Designing a minibinder against a YaeQ family protein

The starting design is a 63-residue helical minibinder that lays its second and third helices against strands and loops of the target, a YaeQ family protein from Pseudoalteromonas. All structures and binding effects described here are computed, and none comes from a laboratory test.

Target sequence: MADKSRLFKAHIDVSDIDHHRYEHKDFTLALLPNEDITHFLLKLIGYSLLPLNEANIYSPKAHVFNPDVGIQSLDERFEIWLDAGFPSIKRIDKASHKAKQIIILTPTYSDWLDENKQKLRLIDNLQLISIDNCFINNIEDNIERKLDWSVILESNKISISDNHGFYEANLNTLSLA

Starting binder: SAEERARELRREIEEGLRRGIIPREEAESQLSFLDQIMKMFNAGNFAFWFQVLVDIVQEELSR

This is the structural model for those sequences.
Amino acid sequence: MADKSRLFKAHIDVSDIDHHRYEHKDFTLALLPNEDITHFLLKLIGYSLLPLNEANIYSPKAHVFNPDVGIQSLDERFEIWLDAGFPSIKRIDKASHKAKQIIILTPTYSDWLDENKQKLRLIDNLQLISIDNCFINNIEDNIERKLDWSVILESNKISISDNHGFYEANLNTLSLA
Amino acid sequence: SAEERARELRREIEEGLRRGIIPREEAESQLSFLDQIMKMFNAGNFAFWFQVLVDIVQEELSR
């Protein structure tokens, strides 16, 4: 038997200094069996990068082709499609036809990027953002079922304060030249 | 109906809480998630998330 699903209650307060966006949202999420906790946190970080009242966090096993996080426009189309981790090129390519902007939020540079760089640069509406894995690991080490985040976004940096600490990382937009 | 199933699940969670089988913090999270599922439309995700919650509640009740 796999691990059971676990519910997390999240309070996320975002201060995006560059865009003058100041928002807060309370919600509950399920961490699914076999879902990587790193991917779960990347989804929450990705959510914090988008307007909280417009963005949605989607089911990984929905009957509809959906992002991890996104802003939906019309009939299965998206203004923003954000995937966390290392999605397949096939998935990214399919998503590029359904969204105005594709964002991939990936942890620390890896073989995935080197192996796919040539194909990724052919996708005109793709933005690739990396975030240091140490940042994610430090948050993961202190994670509780109650997530209370104060998020600050400024000058390509993300800072998160929770009940246990303060964590900071660069959001590195990667060039696919 | 989805409304009837939600009311039944809510009663199960509240009964588990009242009887001390489900800890208060867990019951609050379960009820909050149930309310979210009922309000969320996200392209027909209801059945999937509802079953996830049912599994969580039943595991708590069975210990």

On helix 2, S29, Q30 and F33 gather around target L7, S32 and Q36 hydrogen-bond to target T28, and E26 pairs with target R145. On helix 3, F48, W49 and V52 surround target L32, the two aromatics also reaching the target loop from S59 to K61. I56 rests on target S5 and L7, and E59 on target K4.

Each step makes replacements in the binder and compares the result with the reference, the best design so far.

Step 1. Would the S32→N variant lose grip on the target? Prediction: No, its grip stays about the same. Serine hydrogen-bonds to target T28, whereas asparagine only grazes it, so this bond seems dispensable. The starting design remains the reference.

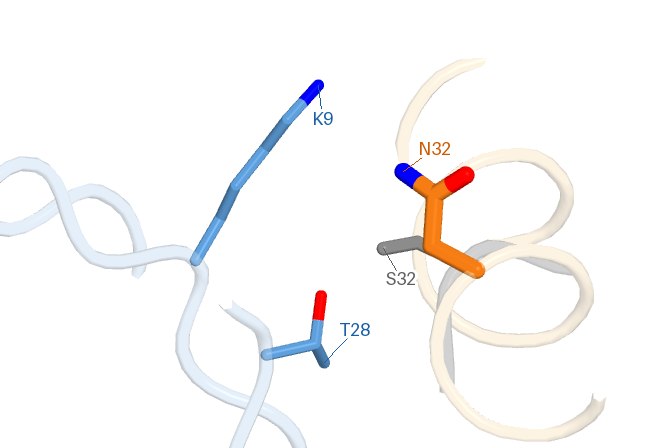
S32→N beside target K9 and T28, with the old side chain in gray, the new one in orange and target residues in blue. In every panel, a dashed line is a polar contact in that particular model; the description keeps to bonds found in a majority of the models.

Step 2. Is the I56→K variant a better binder than the reference? Prediction: No, it binds worse and is set aside. Isoleucine lies against target S5 and L7, but with lysine the binder cannot be placed reliably. A positive charge probably suits neither the greasy L7 nor the nearby target K4.

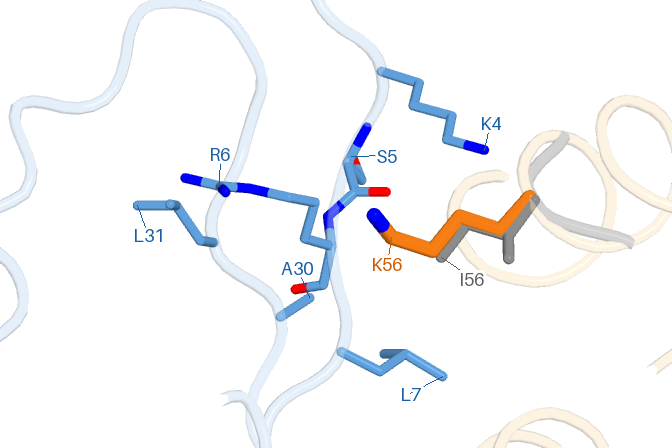
I56→K laid onto the earlier pose, near target K4, S5 and L7.

Step 3. Does F33→I + N42→S hurt binding? Prediction: Yes, binding suffers, and the pair is dropped. The variant's position on the target becomes uncertain. F33 spans target L7, T28 and A30, while loop residue N42 has no steady contact, so losing the broad ring is the likelier cause, though neither change is tried alone.

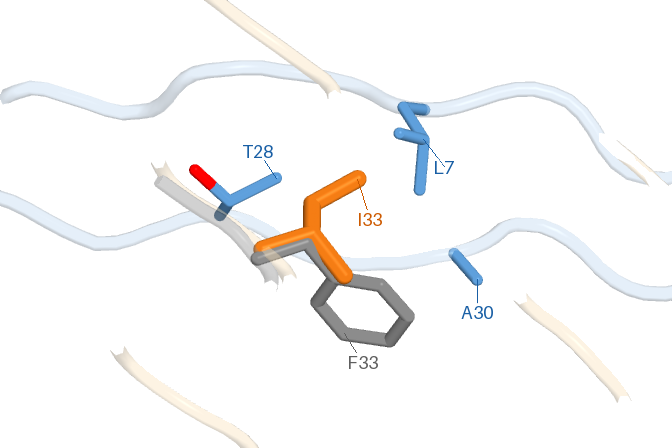
F33→I laid onto the earlier pose, by target L7, T28 and A30.

Step 4. Does W49→H improve binding, or is it a liability? Prediction: It is a liability, and W49 stays. Tryptophan covers target L32, S59 and P60; with histidine, no dependable binding arrangement emerges. The smaller, more polar ring probably buries too little of this patch.

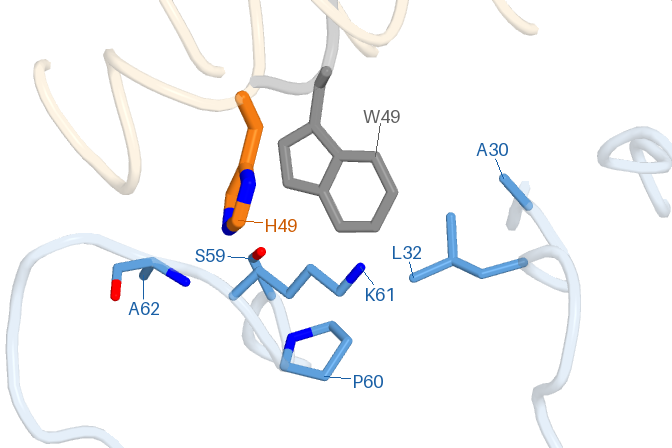
W49→H laid onto the earlier pose, near target L32, S59 and P60.

Step 5. Does the I37→V variant gain or lose affinity? Prediction: It gains affinity and becomes the reference. Neither side chain touches the target consistently, so contacts do not explain the gain. Removing one carbon may subtly alter the binder's own packing.

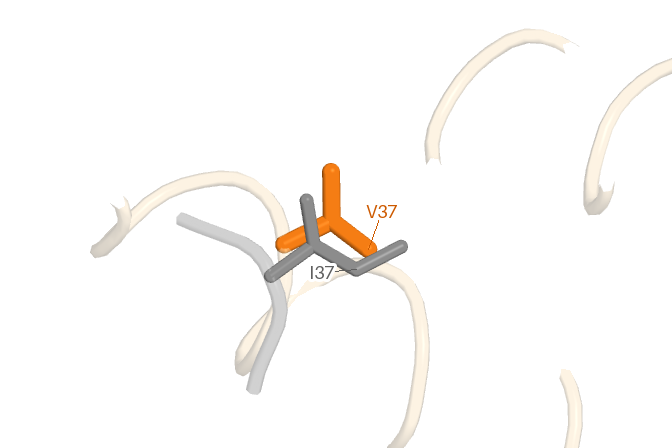
I37→V, with no target residue close enough to be drawn.

Step 6. Would leaving Q30→N off the panel mean missing a better binder? Prediction: No, it binds about the same, and Q30 stays. The shorter amide all but loses touch with target L7, and the salt bridge from E26 to target R145 disappears. Neither contact appears essential.

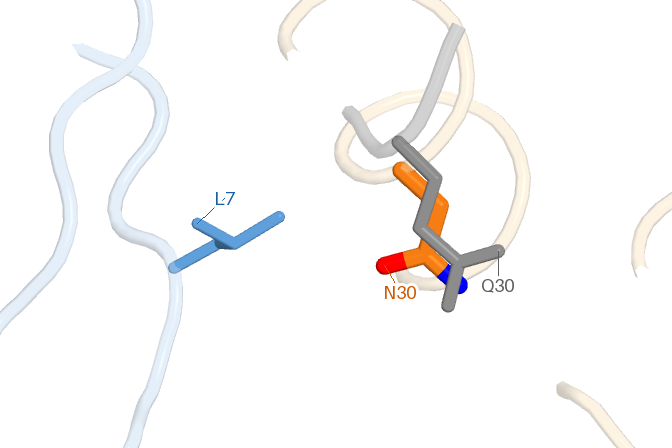
Q30→N next to target L7.

Step 7. If Q36→H + I56→A were made, would the binder lose grip? Prediction: Yes, its grip would loosen greatly, so neither is kept. The variant has no trustworthy placement. Q36 normally hydrogen-bonds to the backbone of target T28, and I56 covers target S5 and L7. Histidine may miss that bond and alanine may leave a gap, but their shares cannot be separated.

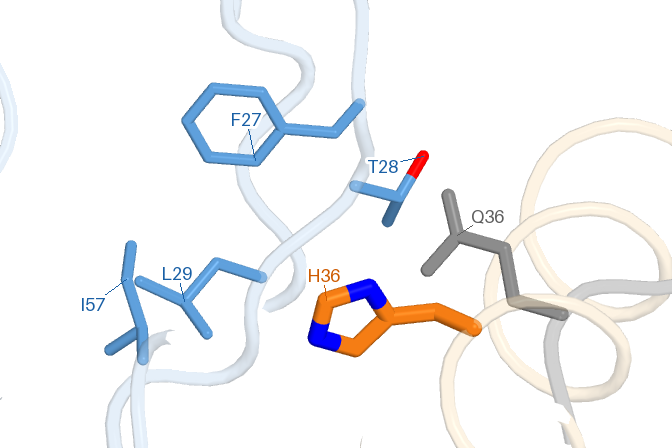
Q36→H near target F27, T28, L29 and I57.

Step 8. Claim: S29→I + G44→D binds better than the reference. Agree or disagree? Prediction: Agree, and both are carried forward. Isoleucine meets target L7 as serine does, but with more nonpolar surface. Where glycine has no lasting contact, D44 makes a backbone hydrogen bond with target K61, whose charge also complements it. Binder E25 now leans on target K146. Either replacement could account for the gain.

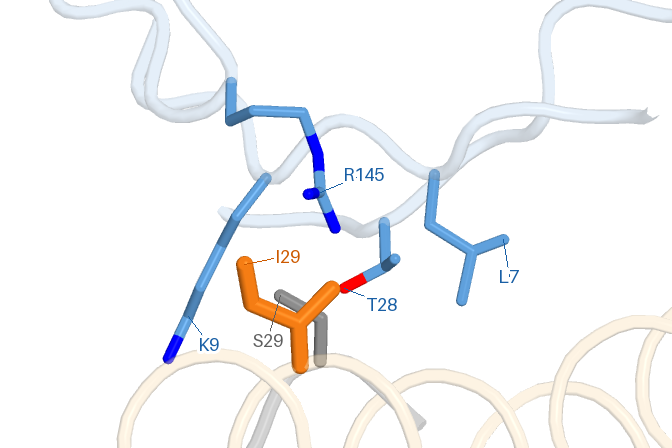
S29→I among target L7, K9, T28 and R145.

Step 9. Before S32→N + V52→M goes on the order sheet, does it hurt binding? Prediction: Yes, binding suffers, and the reference stands. Residue 32 only brushes target K9 and T28 either way. Methionine extends valine's contact with target L32 to S5 and A30, while F48 shifts from target K61 to P60. Since S32→N was neutral earlier, the long methionine is the likelier culprit.

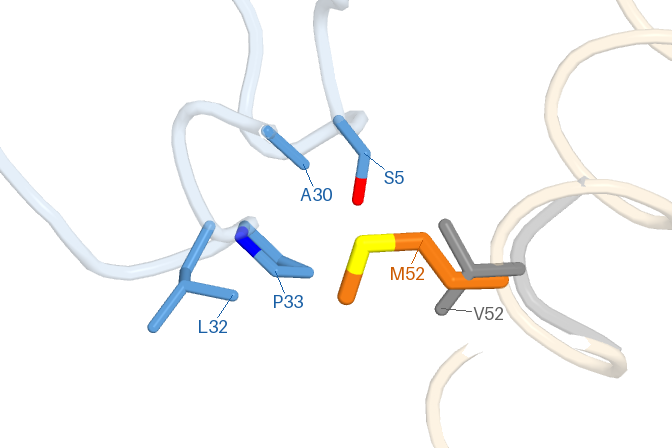
V52→M near target S5, A30, L32 and P33.

Step 10. Is Q36→H + D44→Y an improvement or a liability? Prediction: A liability, so it is discarded. Histidine gives up glutamine's packing on target F27 and its bond to the T28 backbone. Tyrosine lies on target S59 and V64 but forfeits the bond with K61. New packing apparently fails to repay the two lost polar links.

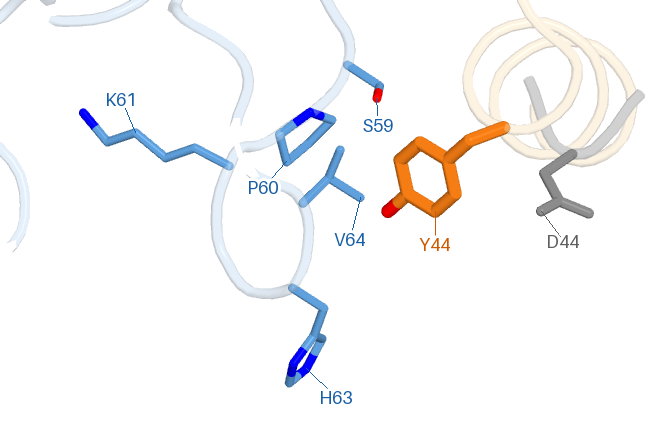
D44→Y beside target S59, K61 and V64.

Step 11. Does R24→E + I56→V gain or lose affinity? Prediction: It gains affinity and takes over as the reference. Valine preserves the contacts with target S5 and L7, and residue 24 has no steady contact in either form. Elsewhere, E28 forms a salt bridge with target K9, and I29 and F33 reach target R145 and L29, respectively. A more negative binder may suit this lysine-rich site, although neither change is isolated.

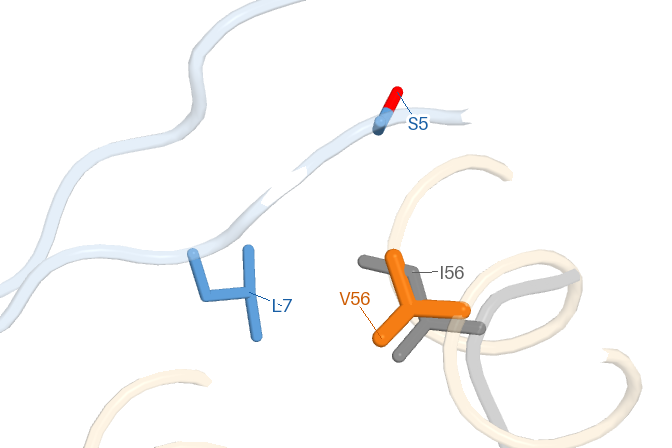
I56→V against target S5 and L7.

Step 12. Would skipping N45→E mean missing a better binder? Prediction: Yes, it binds far better and is the new reference. Asparagine hardly reaches target K61. The longer glutamate lies against target Y58 and S59 and hydrogen-bonds to both the backbone and side chain of S59. F48 also settles onto target S59 and P60, although the new I29 and F33 contacts from step 11 lapse. The carboxylate plausibly anchors helix 3 to this loop.

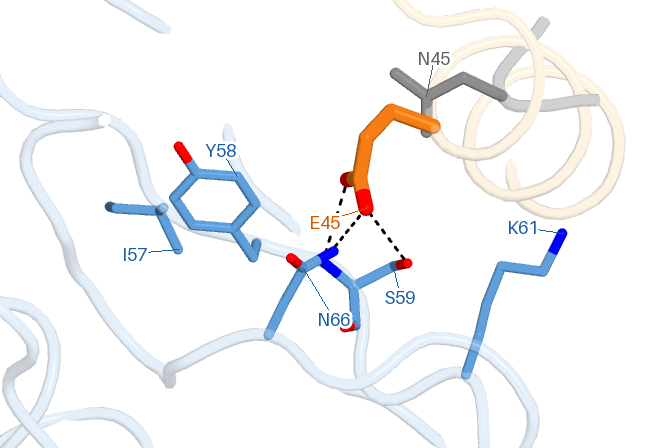
N45→E near target Y58, S59 and K61.

Step 13. Would W49→Y + V56→H loosen the binder's grip? Prediction: Yes, and both are left behind. Tyrosine loses tryptophan's contact with target L32 and hydrogen-bonds to target S59, while E45 loses its own bonds there, suggesting competition for one partner. Histidine still touches target S5 and L7, but its polarity may also contribute.

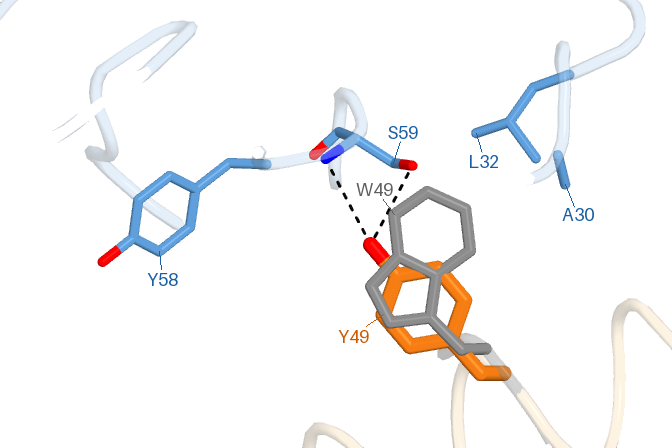
W49→Y by target L32, Y58 and S59.

Step 14. Claim: I29→D + V52→Y outperforms the reference. Agree or disagree? Prediction: Disagree; it binds far worse and is dropped. Aspartate gains a salt bridge with target R145 but puts a charge against L7. Tyrosine leaves target L32 for A30 and P33, bonding to the backbone of R6 and L31. E25 and E28 both lose target K146. The charge, the bulk or both may unsettle the fit.

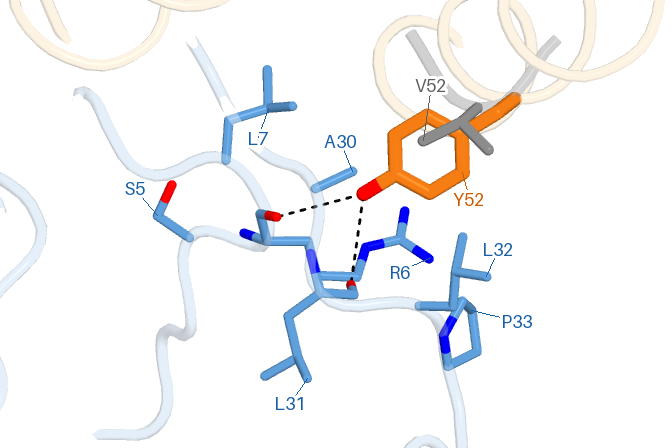
V52→Y among target R6, A30, L31, L32 and P33.

Step 15. Does V52→L hurt binding? Prediction: No, it is essentially neutral, and valine stays. Leucine trades target L32 for S5 and A30, while Q36 slips off target F27. The position seems to tolerate a slightly larger aliphatic group without profiting from it.

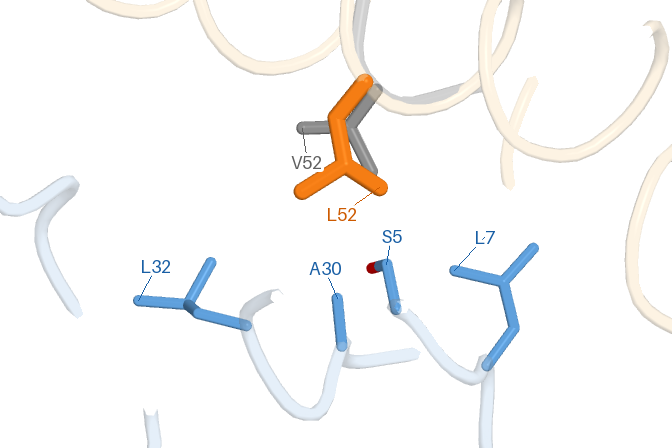
V52→L near target S5, A30 and L32.

Step 16. Does D44→E + F48→K improve binding, or is it a liability? Prediction: It is a severe liability and is not kept. Glutamate reaches the backbone of target H63 and V64 but abandons aspartate's salt bridge and hydrogen bond with K61. Of phenylalanine's partners, target L32, S59, P60 and K61, lysine retains only S59. Both changes plausibly weaken the hold on this loop.

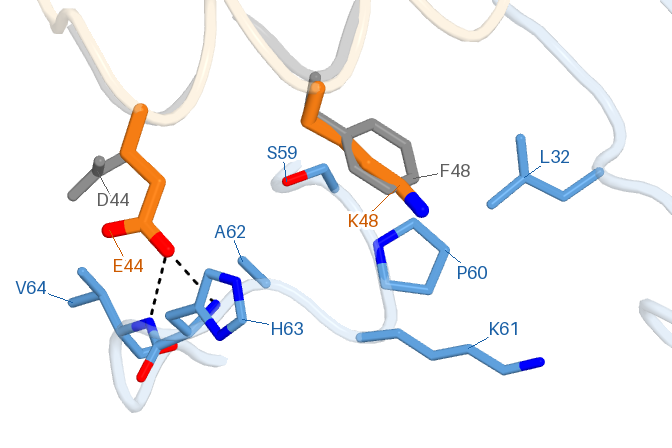
F48→K + D44→E around target L32, S59, K61, H63 and V64.

Step 17. Does E45→S + W49→H gain or lose affinity? Prediction: It loses affinity, and the reference holds. Serine loses glutamate's contacts with target Y58 and S59 and merely skims K61. Histidine hydrogen-bonds to target S59 but no longer covers L32. Steps 4 and 12 suggest that both replacements carry a cost.

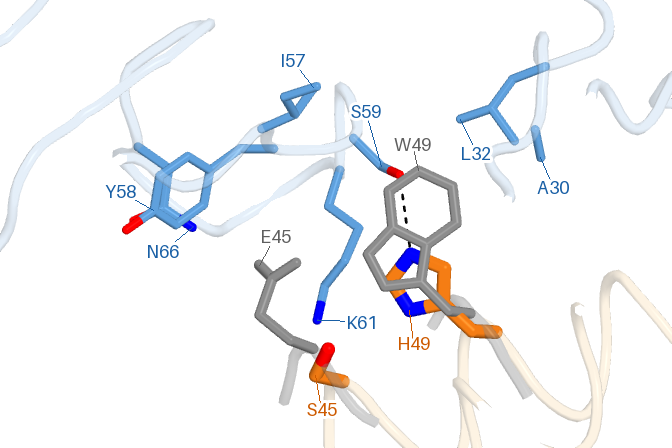
E45→S + W49→H near target L32, Y58, S59 and K61.

The best design is the one from step 12, predicted to bind far better than the start, with a confidently modelled interface. It carries R24→E + S29→I + I37→V + G44→D + N45→E + I56→V.

Final binder: SAEERARELRREIEEGLRRGIIPEEEAEIQLSFLDQVMKMFNADEFAFWFQVLVDVVQEELSR

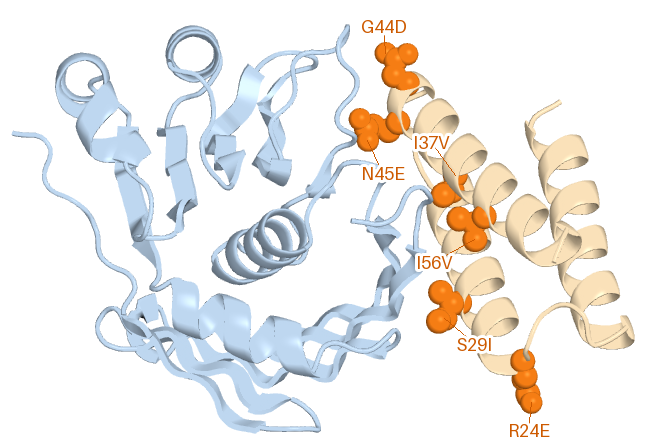
The final complex, with the target in pale blue, the binder in pale orange and side chains that differ from the start as orange spheres.

What does this target want from a binder? The predictions favor nonpolar cover for target L7 and L32, bordered by polar anchors. Binder F33 and I29 meet L7, with a branched aliphatic residue at 56. Large aromatics F48 and W49 cover L32 and the adjoining loop, alongside a compact valine or leucine at 52. The best-supported anchor is E45, bonded to target S59. D44 at target K61 and Q36 at the T28 backbone also appear useful, though they are only ever changed in pairs. Acidic E26, E28 and E59 complement the target's basic rim, while positions 30 and 32 tolerate asparagine.

The predictions disfavor lysine at 56 and histidine at 49. With less certainty, they also argue against charges at 29 or 48, a smaller residue at 33, and long or bulky side chains at 52. New hydrogen bonds do not appear to pay when they displace existing anchors or uncover the target's leucines.